# Mutating a minibinder against a bacterial DUF1203 domain-containing protein

The target was a bacterial DUF1203 domain-containing protein.

Target sequence: MISYRFAGITADIADHVRSHLSSPQYGHPVHVERATGYGPCRVCLDTFREGEEDRILFTYQPFADPAALPSPGPIYIHRESCPRFDAPMVPPALRRLPLVLEGYGPQGSLVRQERVGAREPGGLLDELFEDARLEYAHVRNAEAGCFIARVERVFVCG

Starting minibinder sequence: NDKEKEELLEYIMELLEYMLELIKKVLDSDDDDDKKEEKKKIKALQFQIYYVYFRVKNGKDFF

Predicted starting complex, target first:
């Protein structure tokens, strides 16, 4: 039973960044570069082809509530349009990354934090979402702490 | 990699120029709500500069 759904950042955010070359939330400039590593695109949740495609680095706040305490930070998206990931599965590219899972409650408070380590991330997400206090989760890179993806709770008991 | 560093340093300079404009707006404003909004942008920009500088200094692409 799948209790979660991964989604990349919205098309509205990506379209703004690609067309205006500025942070939609803060207005400051972005950085366009040829990809030099595999950090995932936050739209499609897949890696970049190093040396073969461009990406955009910009400041992003993954919390909707301005009172949310975690600071905004840098994220990447493809320079060119790419399909938004939106599925009840762990994106394959993320299985190769060191990940932290952050479980948040209804007021955006951090309830649980788990380093994935050697565990299977989908199974750990199922376990986390057994906790009724959690409304959603964020996935972050375990080394730099940068935001990767929002994970929604899915109620499939019917 | 030297070219990547140069481009990132140029980006940092662009962010710093943007930050100076925001600071000027704060110093020129008498409206507390406008100052609060600009200060949020300055704080977010500070974090962005820190992370980009950290990437330049460590030579790692881990975002």
């Amino acid at each position: 039973m799948i209790s979660y759904r991964f989604a990349g950042i919205t098309a509205d955010i990506a379209d703004h960044v690609r067309s205006h070359l500025s942070s939609p939330q803060y207005g400051h400039p972005v950085h366009v570069e040829r990809a030099t590593g595999y950090g995932p695109c936050r739209v499609c949740l897949d890696t970049f082809r190093e040396g073969e495609e461009d990406r955009i680095l910009f400041t992003y706040q993954p919390f909707a509530d301005p009172a949310a305490l975690p600071s905004p930070g840098p994220i990447y998206i493809h320079r060119e349009s790419c399909p938004r990931f939106d599925a009840p599965m762990v994106p394959p590219a993320l299985r190769r990354l060191p990940l932290v899972l952050e479980g948040y409650g209804p007021q955006g408070s951090l309830v649980r934090q788990e380093r994935v380590g050697a565990r299977e991330p989908g199974g750990l997400l199922d376990e986390l979402f057994e906790d009724a206090r959690l409304e959603y989760a964020h996935v972050r890179n375990a080394e730099a702490g940068c935001f990767i993806a929002r994970v929604e709770r899915v109620f499939v008991c019917g | 990699n030297d070219k990547e560093k140069e481009e990132l340093l140029e980006y940092i300079m662009e962010l710093l120029e943007y930050m100076l404009e925001l600071i000027k707006k704060v110093l020129d404003s008498d409206d507390d709500d406008d100052k609060k909004e600009e200060k949020k942008k300055i704080k977010a920009l500070q974090f962005q500069i820190y992370y980009v500088y950290f990437r330049v200094k460590n030579g790692k692409d881990f975002f």

All structures and outcomes here came from computational predictions of the interface, and none was measured in a laboratory.

## K41V/R55N

K41V/R55N was computed to be strongly unfavorable relative to the starting design, which remained the parent sequence. In helix 2, binder Arg55 had formed a salt bridge with target Glu33 and a hydrogen bond with target Tyr76, despite lying near the target's own Arg55. The shorter, uncharged asparagine held no consistent contact. Val41 rested against target Tyr26, which the original lysine had only grazed. Losing the arginine's interactions was the likelier cause, although neither mutation was tested alone.

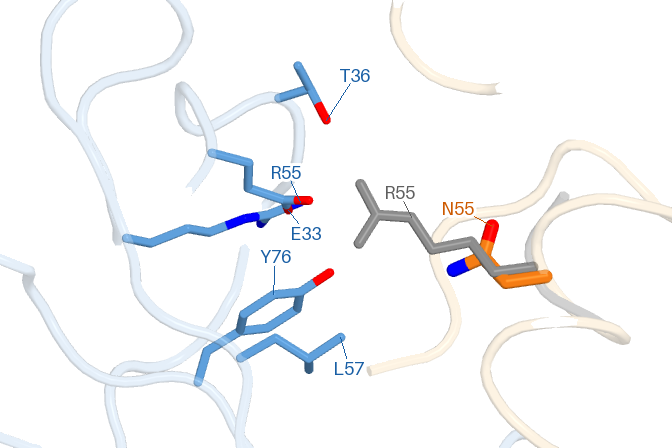
R55N near target Glu33, Arg55 and Tyr76, with the old side chain in gray, the new one in orange and target residues in blue. Dashes in these pictures mark polar contacts in a single prediction; the text counts only contacts that most of the models share.

## F47Y

The helix 2 mutation F47Y was computed to be neutral and was not kept. Both rings lay against target Ser71, and the added hydroxyl found no hydrogen-bond partner on the target, so tyrosine appeared to do the same job as phenylalanine.

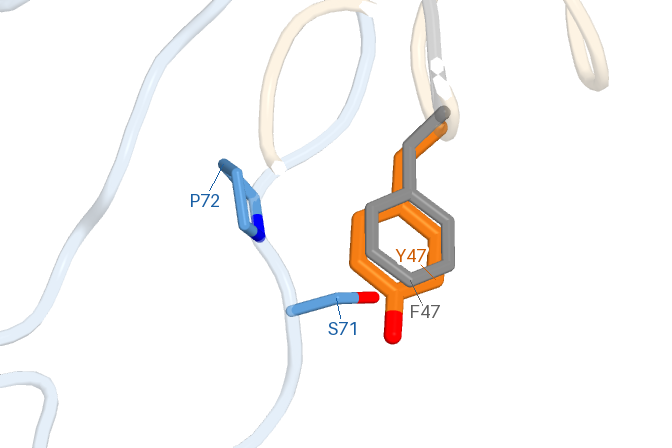
F47Y beside target Ser71 and Pro72.

## Y11F/Y18F

For Y11F/Y18F, the computed effect was strongly unfavorable. In helix 1 of the parent sequence, Tyr11 covered target Pro29, Val30 and His31 and hydrogen-bonded to the Pro29 backbone. Binder Tyr18 lay along target Gly27, His28 and Pro29 and bonded to the Gly27 backbone.

The variant could not be placed reliably on the target. Since phenylalanine keeps the ring but lacks the hydroxyl, one or both of those hydrogen bonds probably helped to position the helix.

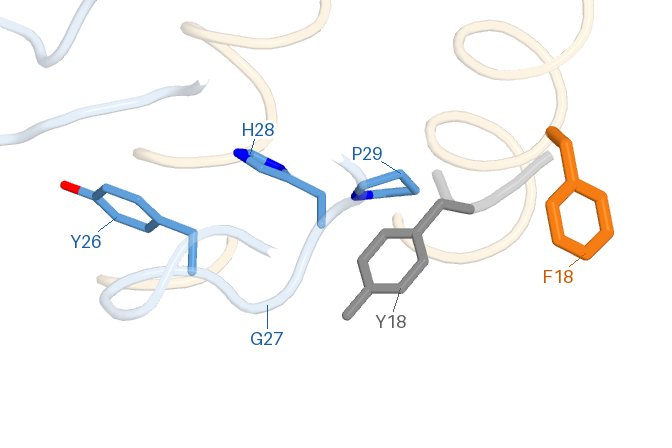
Y18F, with the variant overlaid on the parent's pose, near target Tyr26, Gly27, His28 and Pro29.

## F63V

Shrinking the binder's last residue with F63V made no appreciable computed difference, and the parent sequence stayed. From the terminal loop, Phe63 had nestled among target Leu57, Pro74, Tyr76 and Cys146, with a backbone hydrogen bond to target Arg42. Valine only skimmed the area, and binder Gln48 also lost contact with target Pro74. The ring's packing thus seemed less essential than it looked.

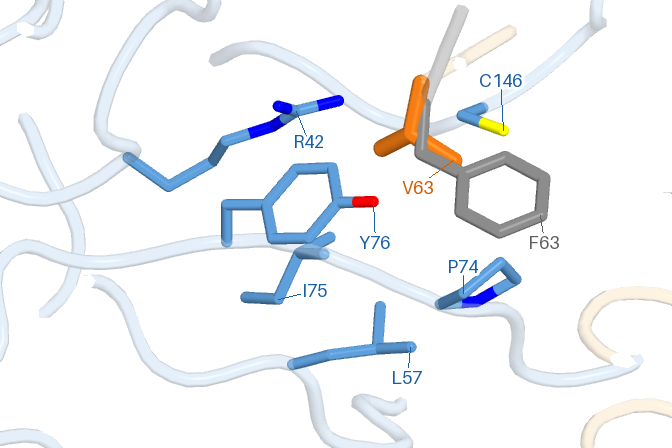
F63V among target Arg42, Leu57, Pro74, Tyr76 and Cys146.

## F62Y

F62Y, in the same loop, came out neutral in the computation and was not adopted. Phenylalanine touched target Ala144, while tyrosine reached target Glu143 as well. That extra contact came with no new hydrogen bond and no evident benefit.

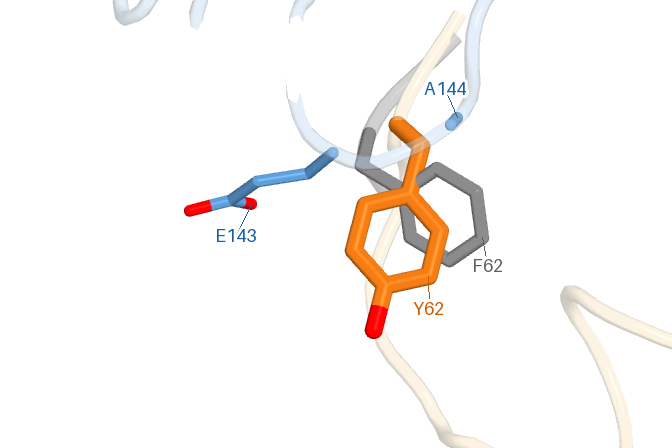
F62Y next to target Glu143 and Ala144.

## Y11Q

The single mutation Y11Q was computed to be strongly unfavorable. Where the binder's tyrosine had spanned target Pro29 to His31 and bonded to the backbone, glutamine left the complex without a dependable predicted arrangement. Glutamine can form hydrogen bonds, so polarity alone was apparently insufficient without the reach and flat surface of tyrosine.

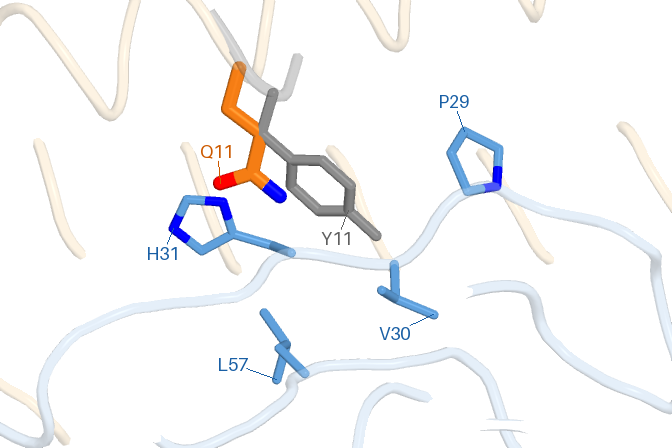
Y11Q with target Pro29, Val30, His31 and Leu57.

## Q48M/Y51A

Together, Q48M/Y51A in helix 2 were computed to be neutral, leaving the parent sequence unchanged. Binder Gln48 had hydrogen-bonded to target Thr59 and touched Pro74. Methionine gave up that bond but spread across target Leu57, Phe58, Thr59 and Pro74. Binder Ala51 still met target Pro74, as the tyrosine had. Broader nonpolar packing may have offset the losses, or each mutation may simply have mattered little.

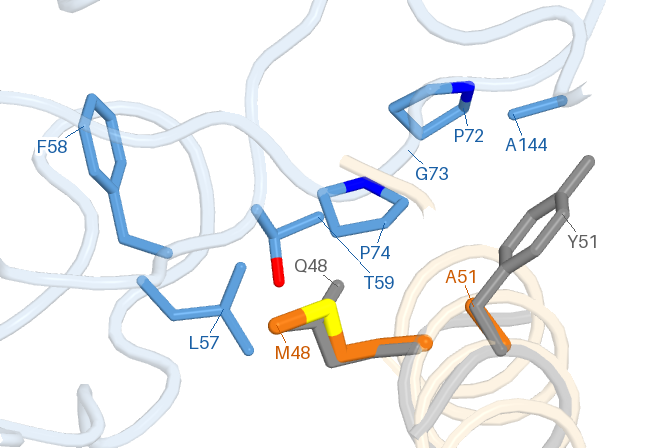
Q48M/Y51A near target Leu57, Phe58, Thr59 and Pro74.

## K40R

K40R had essentially no computed effect and was set aside. The lysine in helix 2 had only brushed target Tyr26 and Pro66, whereas arginine settled against both and hydrogen-bonded to the backbone of target Gln25. The contacts did not explain why these additions brought no gain.

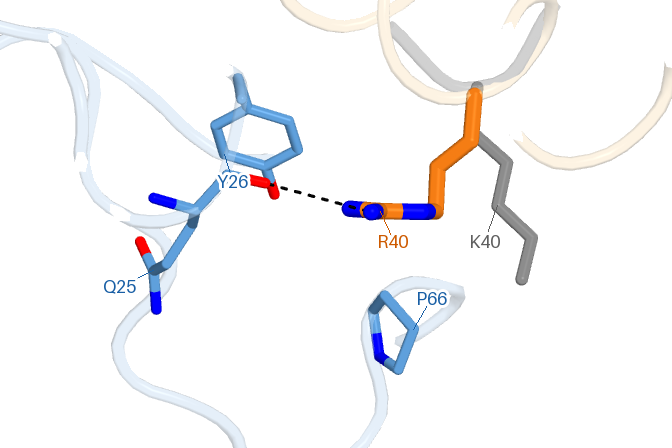
K40R beside target Gln25, Tyr26 and Pro66.

## L15E/F63K

The L15E/F63K variant was computed to be highly unfavorable. Leu15 in binder helix 1 had lightly touched target His28 and Pro29, and glutamate kept only a faint contact with Pro29. Lys63 lost the phenylalanine's packing and made a backbone hydrogen bond to target Asn141 in place of Arg42.

Because valine had been tolerated at position 63, loss of the ring alone was an unlikely explanation. Putting a charge near largely nonpolar surface, at either position, may have been the problem.

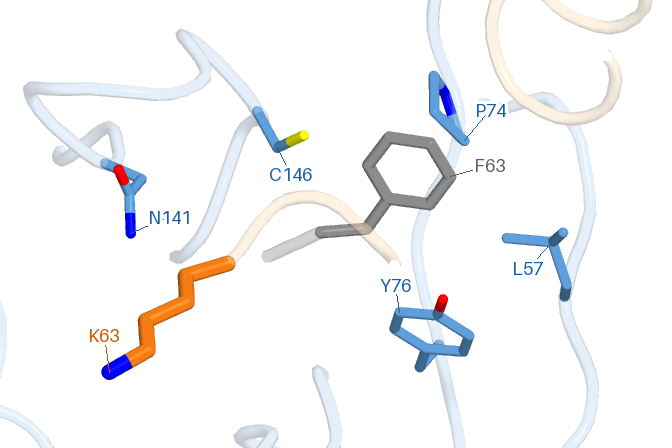
F63K with target Leu57, Pro74, Tyr76, Asn141 and Cys146.

## Y11M/F63W

Y11M/F63W gave a strongly unfavorable computed result. Binder Met11 retained only target His31, losing the backbone hydrogen bond and the packing on Pro29 and Val30. Trp63 kept its backbone bond to target Arg42, but its larger ring lay on a different patch that included target Tyr38, Pro40, Leu97 and Ile148. Binder Gln48 also lost its packing, while Tyr51 gained contacts with target Leu57 and Tyr76.

The result fit the other replacements of Tyr11, although the relocated ring at position 63 could have contributed.

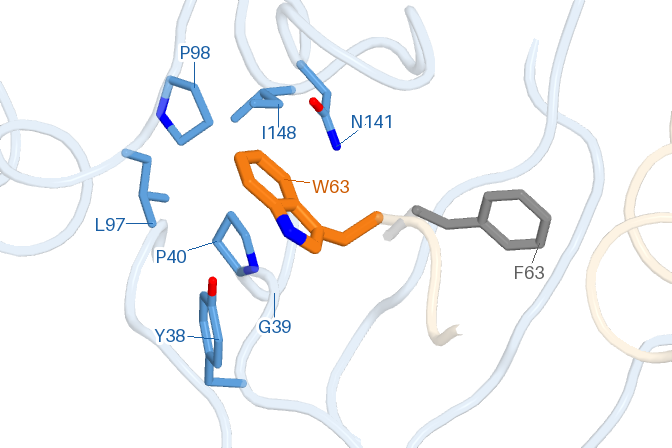
F63W among target Tyr38, Gly39, Pro40, Leu97, Pro98, Asn141 and Ile148.

## A44S

On its own, A44S in helix 2 was computed to be unfavorable. Serine preserved the alanine's contact with target Tyr26 and added a hydrogen bond to target His28. A hydroxyl must shed water to enter an interface, and the new bond may not have repaid that cost.

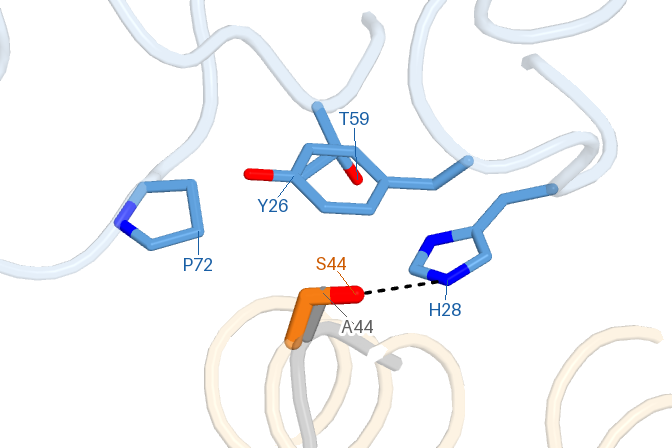
A44S near target Tyr26, His28, Thr59 and Pro72.

## A44S/Y51V

The combination A44S/Y51V was computed to be strongly unfavorable. Ser44 again touched target Tyr26 and bonded to His28, and Val51 kept the tyrosine's contact with target Pro74. Binder Phe47, however, moved from target Ser71 to Pro72 and Gly73.

The penalty exceeded that of A44S alone, suggesting that valine added harm in this setting. Alanine had been tolerated at position 51 alongside Q48M, so valine's branched shape, which suits helices poorly, was a more plausible cause than the missing ring.

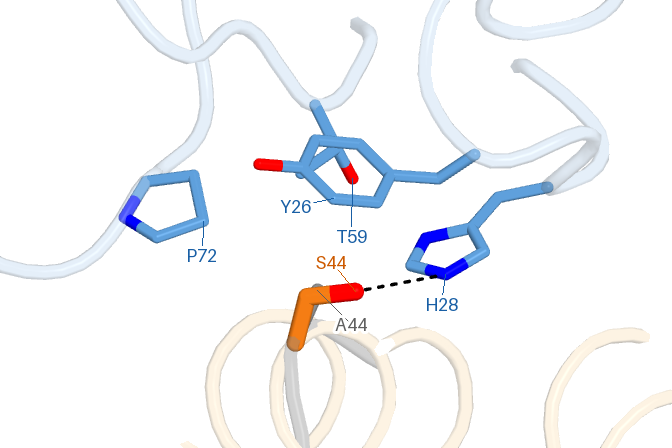
A44S from the A44S/Y51V variant, with target Tyr26, His28, Thr59 and Pro72.

## A44D/F62Y

The computed outcome for A44D/F62Y was unfavorable. Binder Asp44 touched target Pro72 as well as Tyr26, and Tyr62 stayed on target Ala144. Elsewhere, binder Leu15 gained contact with target His28, but Tyr18 lost its hydrogen bond to the target's Gly27 backbone. F62Y alone had been neutral, which pointed to the aspartate and again suggested that position 44 was a poor place for a polar group.

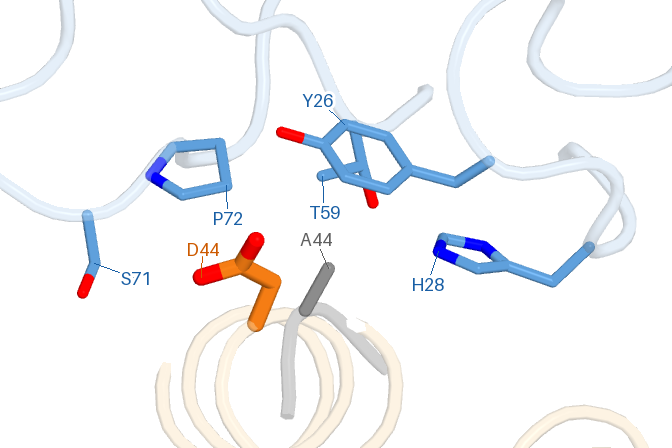
A44D beside target Tyr26, His28, Thr59, Ser71 and Pro72.

## E14Y

E14Y, in helix 1, was computed to be unfavorable. Glutamate and tyrosine both leaned on target Pro29, so the larger side chain gained no new partner. The contacts offered no clear reason for the decline.

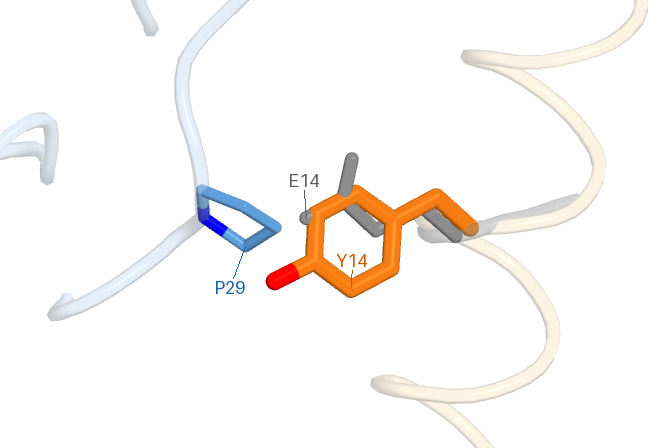
E14Y next to target Pro29.

## L8T/K41H

With L8T/K41H, the computed change was unfavorable. Leu8 in binder helix 1 had packed against target His31, which the shorter threonine hardly reached. His41 made fuller contact with target Tyr26 than lysine had, and binder Glu4 no longer sat near the like charge of target Glu33. Reduced packing and threonine's low helix preference may have outweighed those changes, but the mutations were not separated.

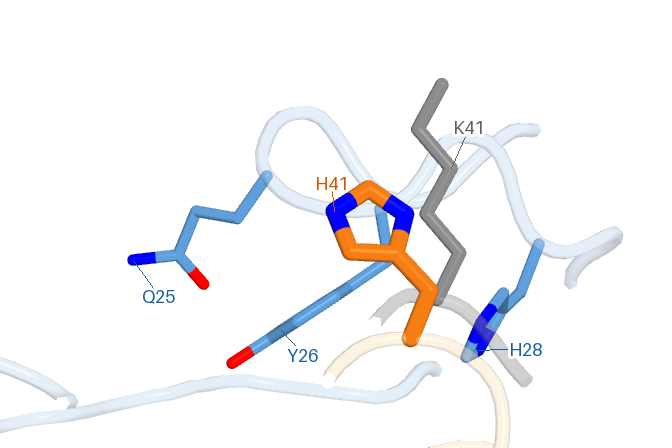
K41H near target Gln25, Tyr26 and His28.

## E38L

E38L was computed to be favorable, and this variant became the parent sequence. Neither glutamate nor leucine at this helix 2 position made a persistent contact with the target. Elsewhere, binder Leu15 gained packing against target His28, while Gln48 lost it with target Pro74. The benefit was presumably indirect, perhaps through the stability or positioning of the helices, and the contacts did not settle the cause.

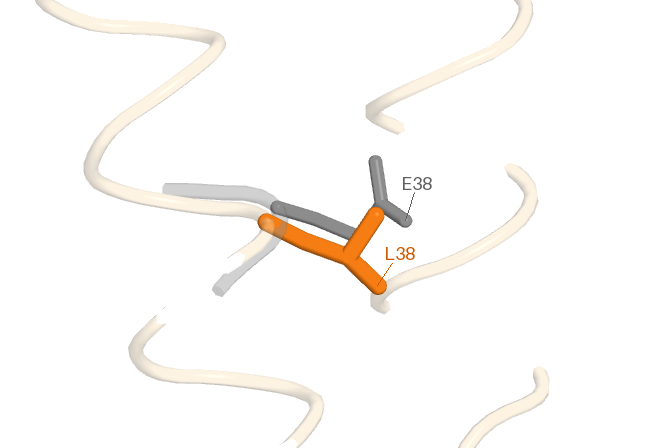
E38L on the binder, with no target residue close enough to be drawn.

## A44S/R55V

Against the parent sequence now carrying Leu38, A44S/R55V was computed to be strongly unfavorable and was dropped. Ser44 once more added a bond to target His28, while Val55 lost the arginine's links to target Glu33 and Tyr76. Helix 1 contacts also shifted, with binder Leu8 leaving target His31 and Leu15 moving from target His28 to Pro29. Both variants lacking binder Arg55 had fared very poorly, which supported a role for it, though each carried a second mutation.

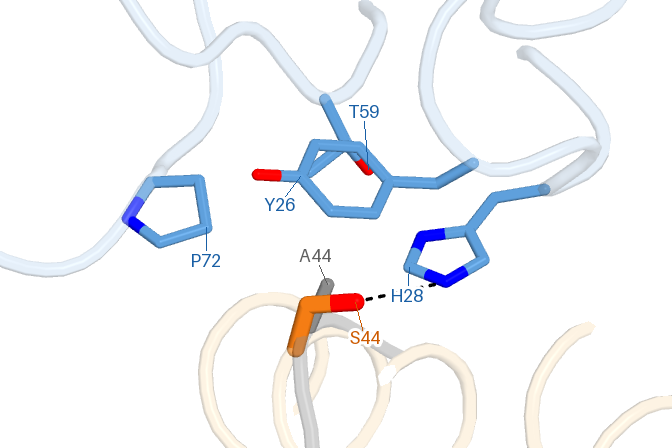
A44S from the A44S/R55V variant, with target Tyr26, His28, Thr59 and Pro72.

## K41N/K43R

The helix 2 pair K41N/K43R was computed to be favorable and was carried forward with E38L. In the parent sequence, Lys41 had simply rested on target Tyr26. Asparagine kept that contact, hydrogen-bonded to the Tyr26 backbone, and bonded to target His28 through both its side chain and its backbone. Binder position 43 had no lasting target contact as either lysine or arginine.

Binder Tyr18 also gained a bond to the target's Tyr26 backbone, and Gln48 regained target Pro74. Binder Leu15 moved from target His28 to Pro29, which Glu14 no longer touched. Asparagine's short amide, able to donate and accept hydrogen bonds, plausibly suited this target loop, although a contribution from Arg43 could not be excluded.

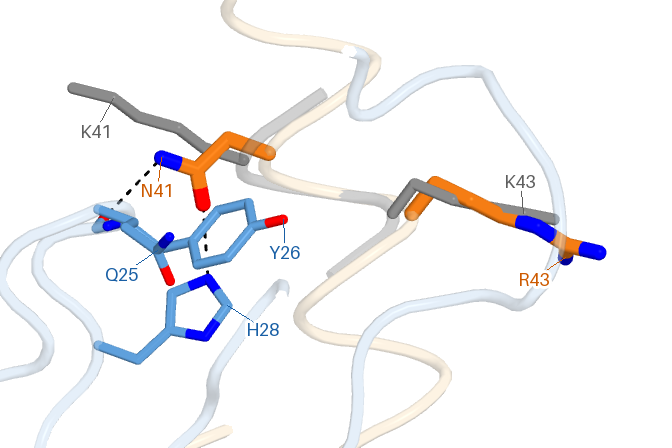
K41N/K43R with target Gln25, Tyr26 and His28.

## E38L/K41N/K43R and what this target wants

The best design overall carried E38L/K41N/K43R. It was computed to be favorable relative to the start, and its interface was predicted with confidence.

Final sequence: NDKEKEELLEYIMELLEYMLELIKKVLDSDDDDDKKELKKNIRALQFQIYYVYFRVKNGKDFF

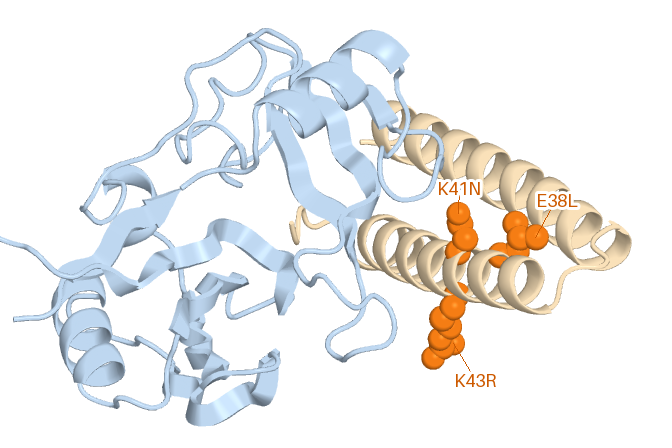
The whole final complex, with the target in pale blue, the binder in pale orange and the side chains changed by E38L/K41N/K43R as orange spheres.

The predictions favored a binder that combined packing with backbone hydrogen bonds along target Tyr26 to His31. That meant tyrosines at binder positions 11 and 18, with firmer evidence for Tyr11, since Tyr18 was never changed alone. Around them, the preferred residues were leucines at 8 and 15, a small nonpolar alanine at 44, and a hydrogen-bonding asparagine at 41, tested together with Arg43. Away from the interface, leucine was favored over glutamate at 38.

Further along, the predictions favored a long, positive arginine at binder position 55, reaching target Glu33 and Tyr76. In the final model, binder Lys60 and Asp61 also formed salt bridges with target Glu143 and Arg55, respectively, though neither was mutated. Binder positions 47 and 62 accepted either phenylalanine or tyrosine, 63 accepted valine, and Q48M/Y51A was tolerated as a pair.

The predictions disfavored replacing Tyr11, putting a polar residue at 44 or putting tyrosine at 14. They also disfavored the paired mutations that removed binder Arg55, introduced charges at 15 and 63, or placed threonine at 8 or valine at 51. Extra contacts alone were an unreliable guide to better predicted binding.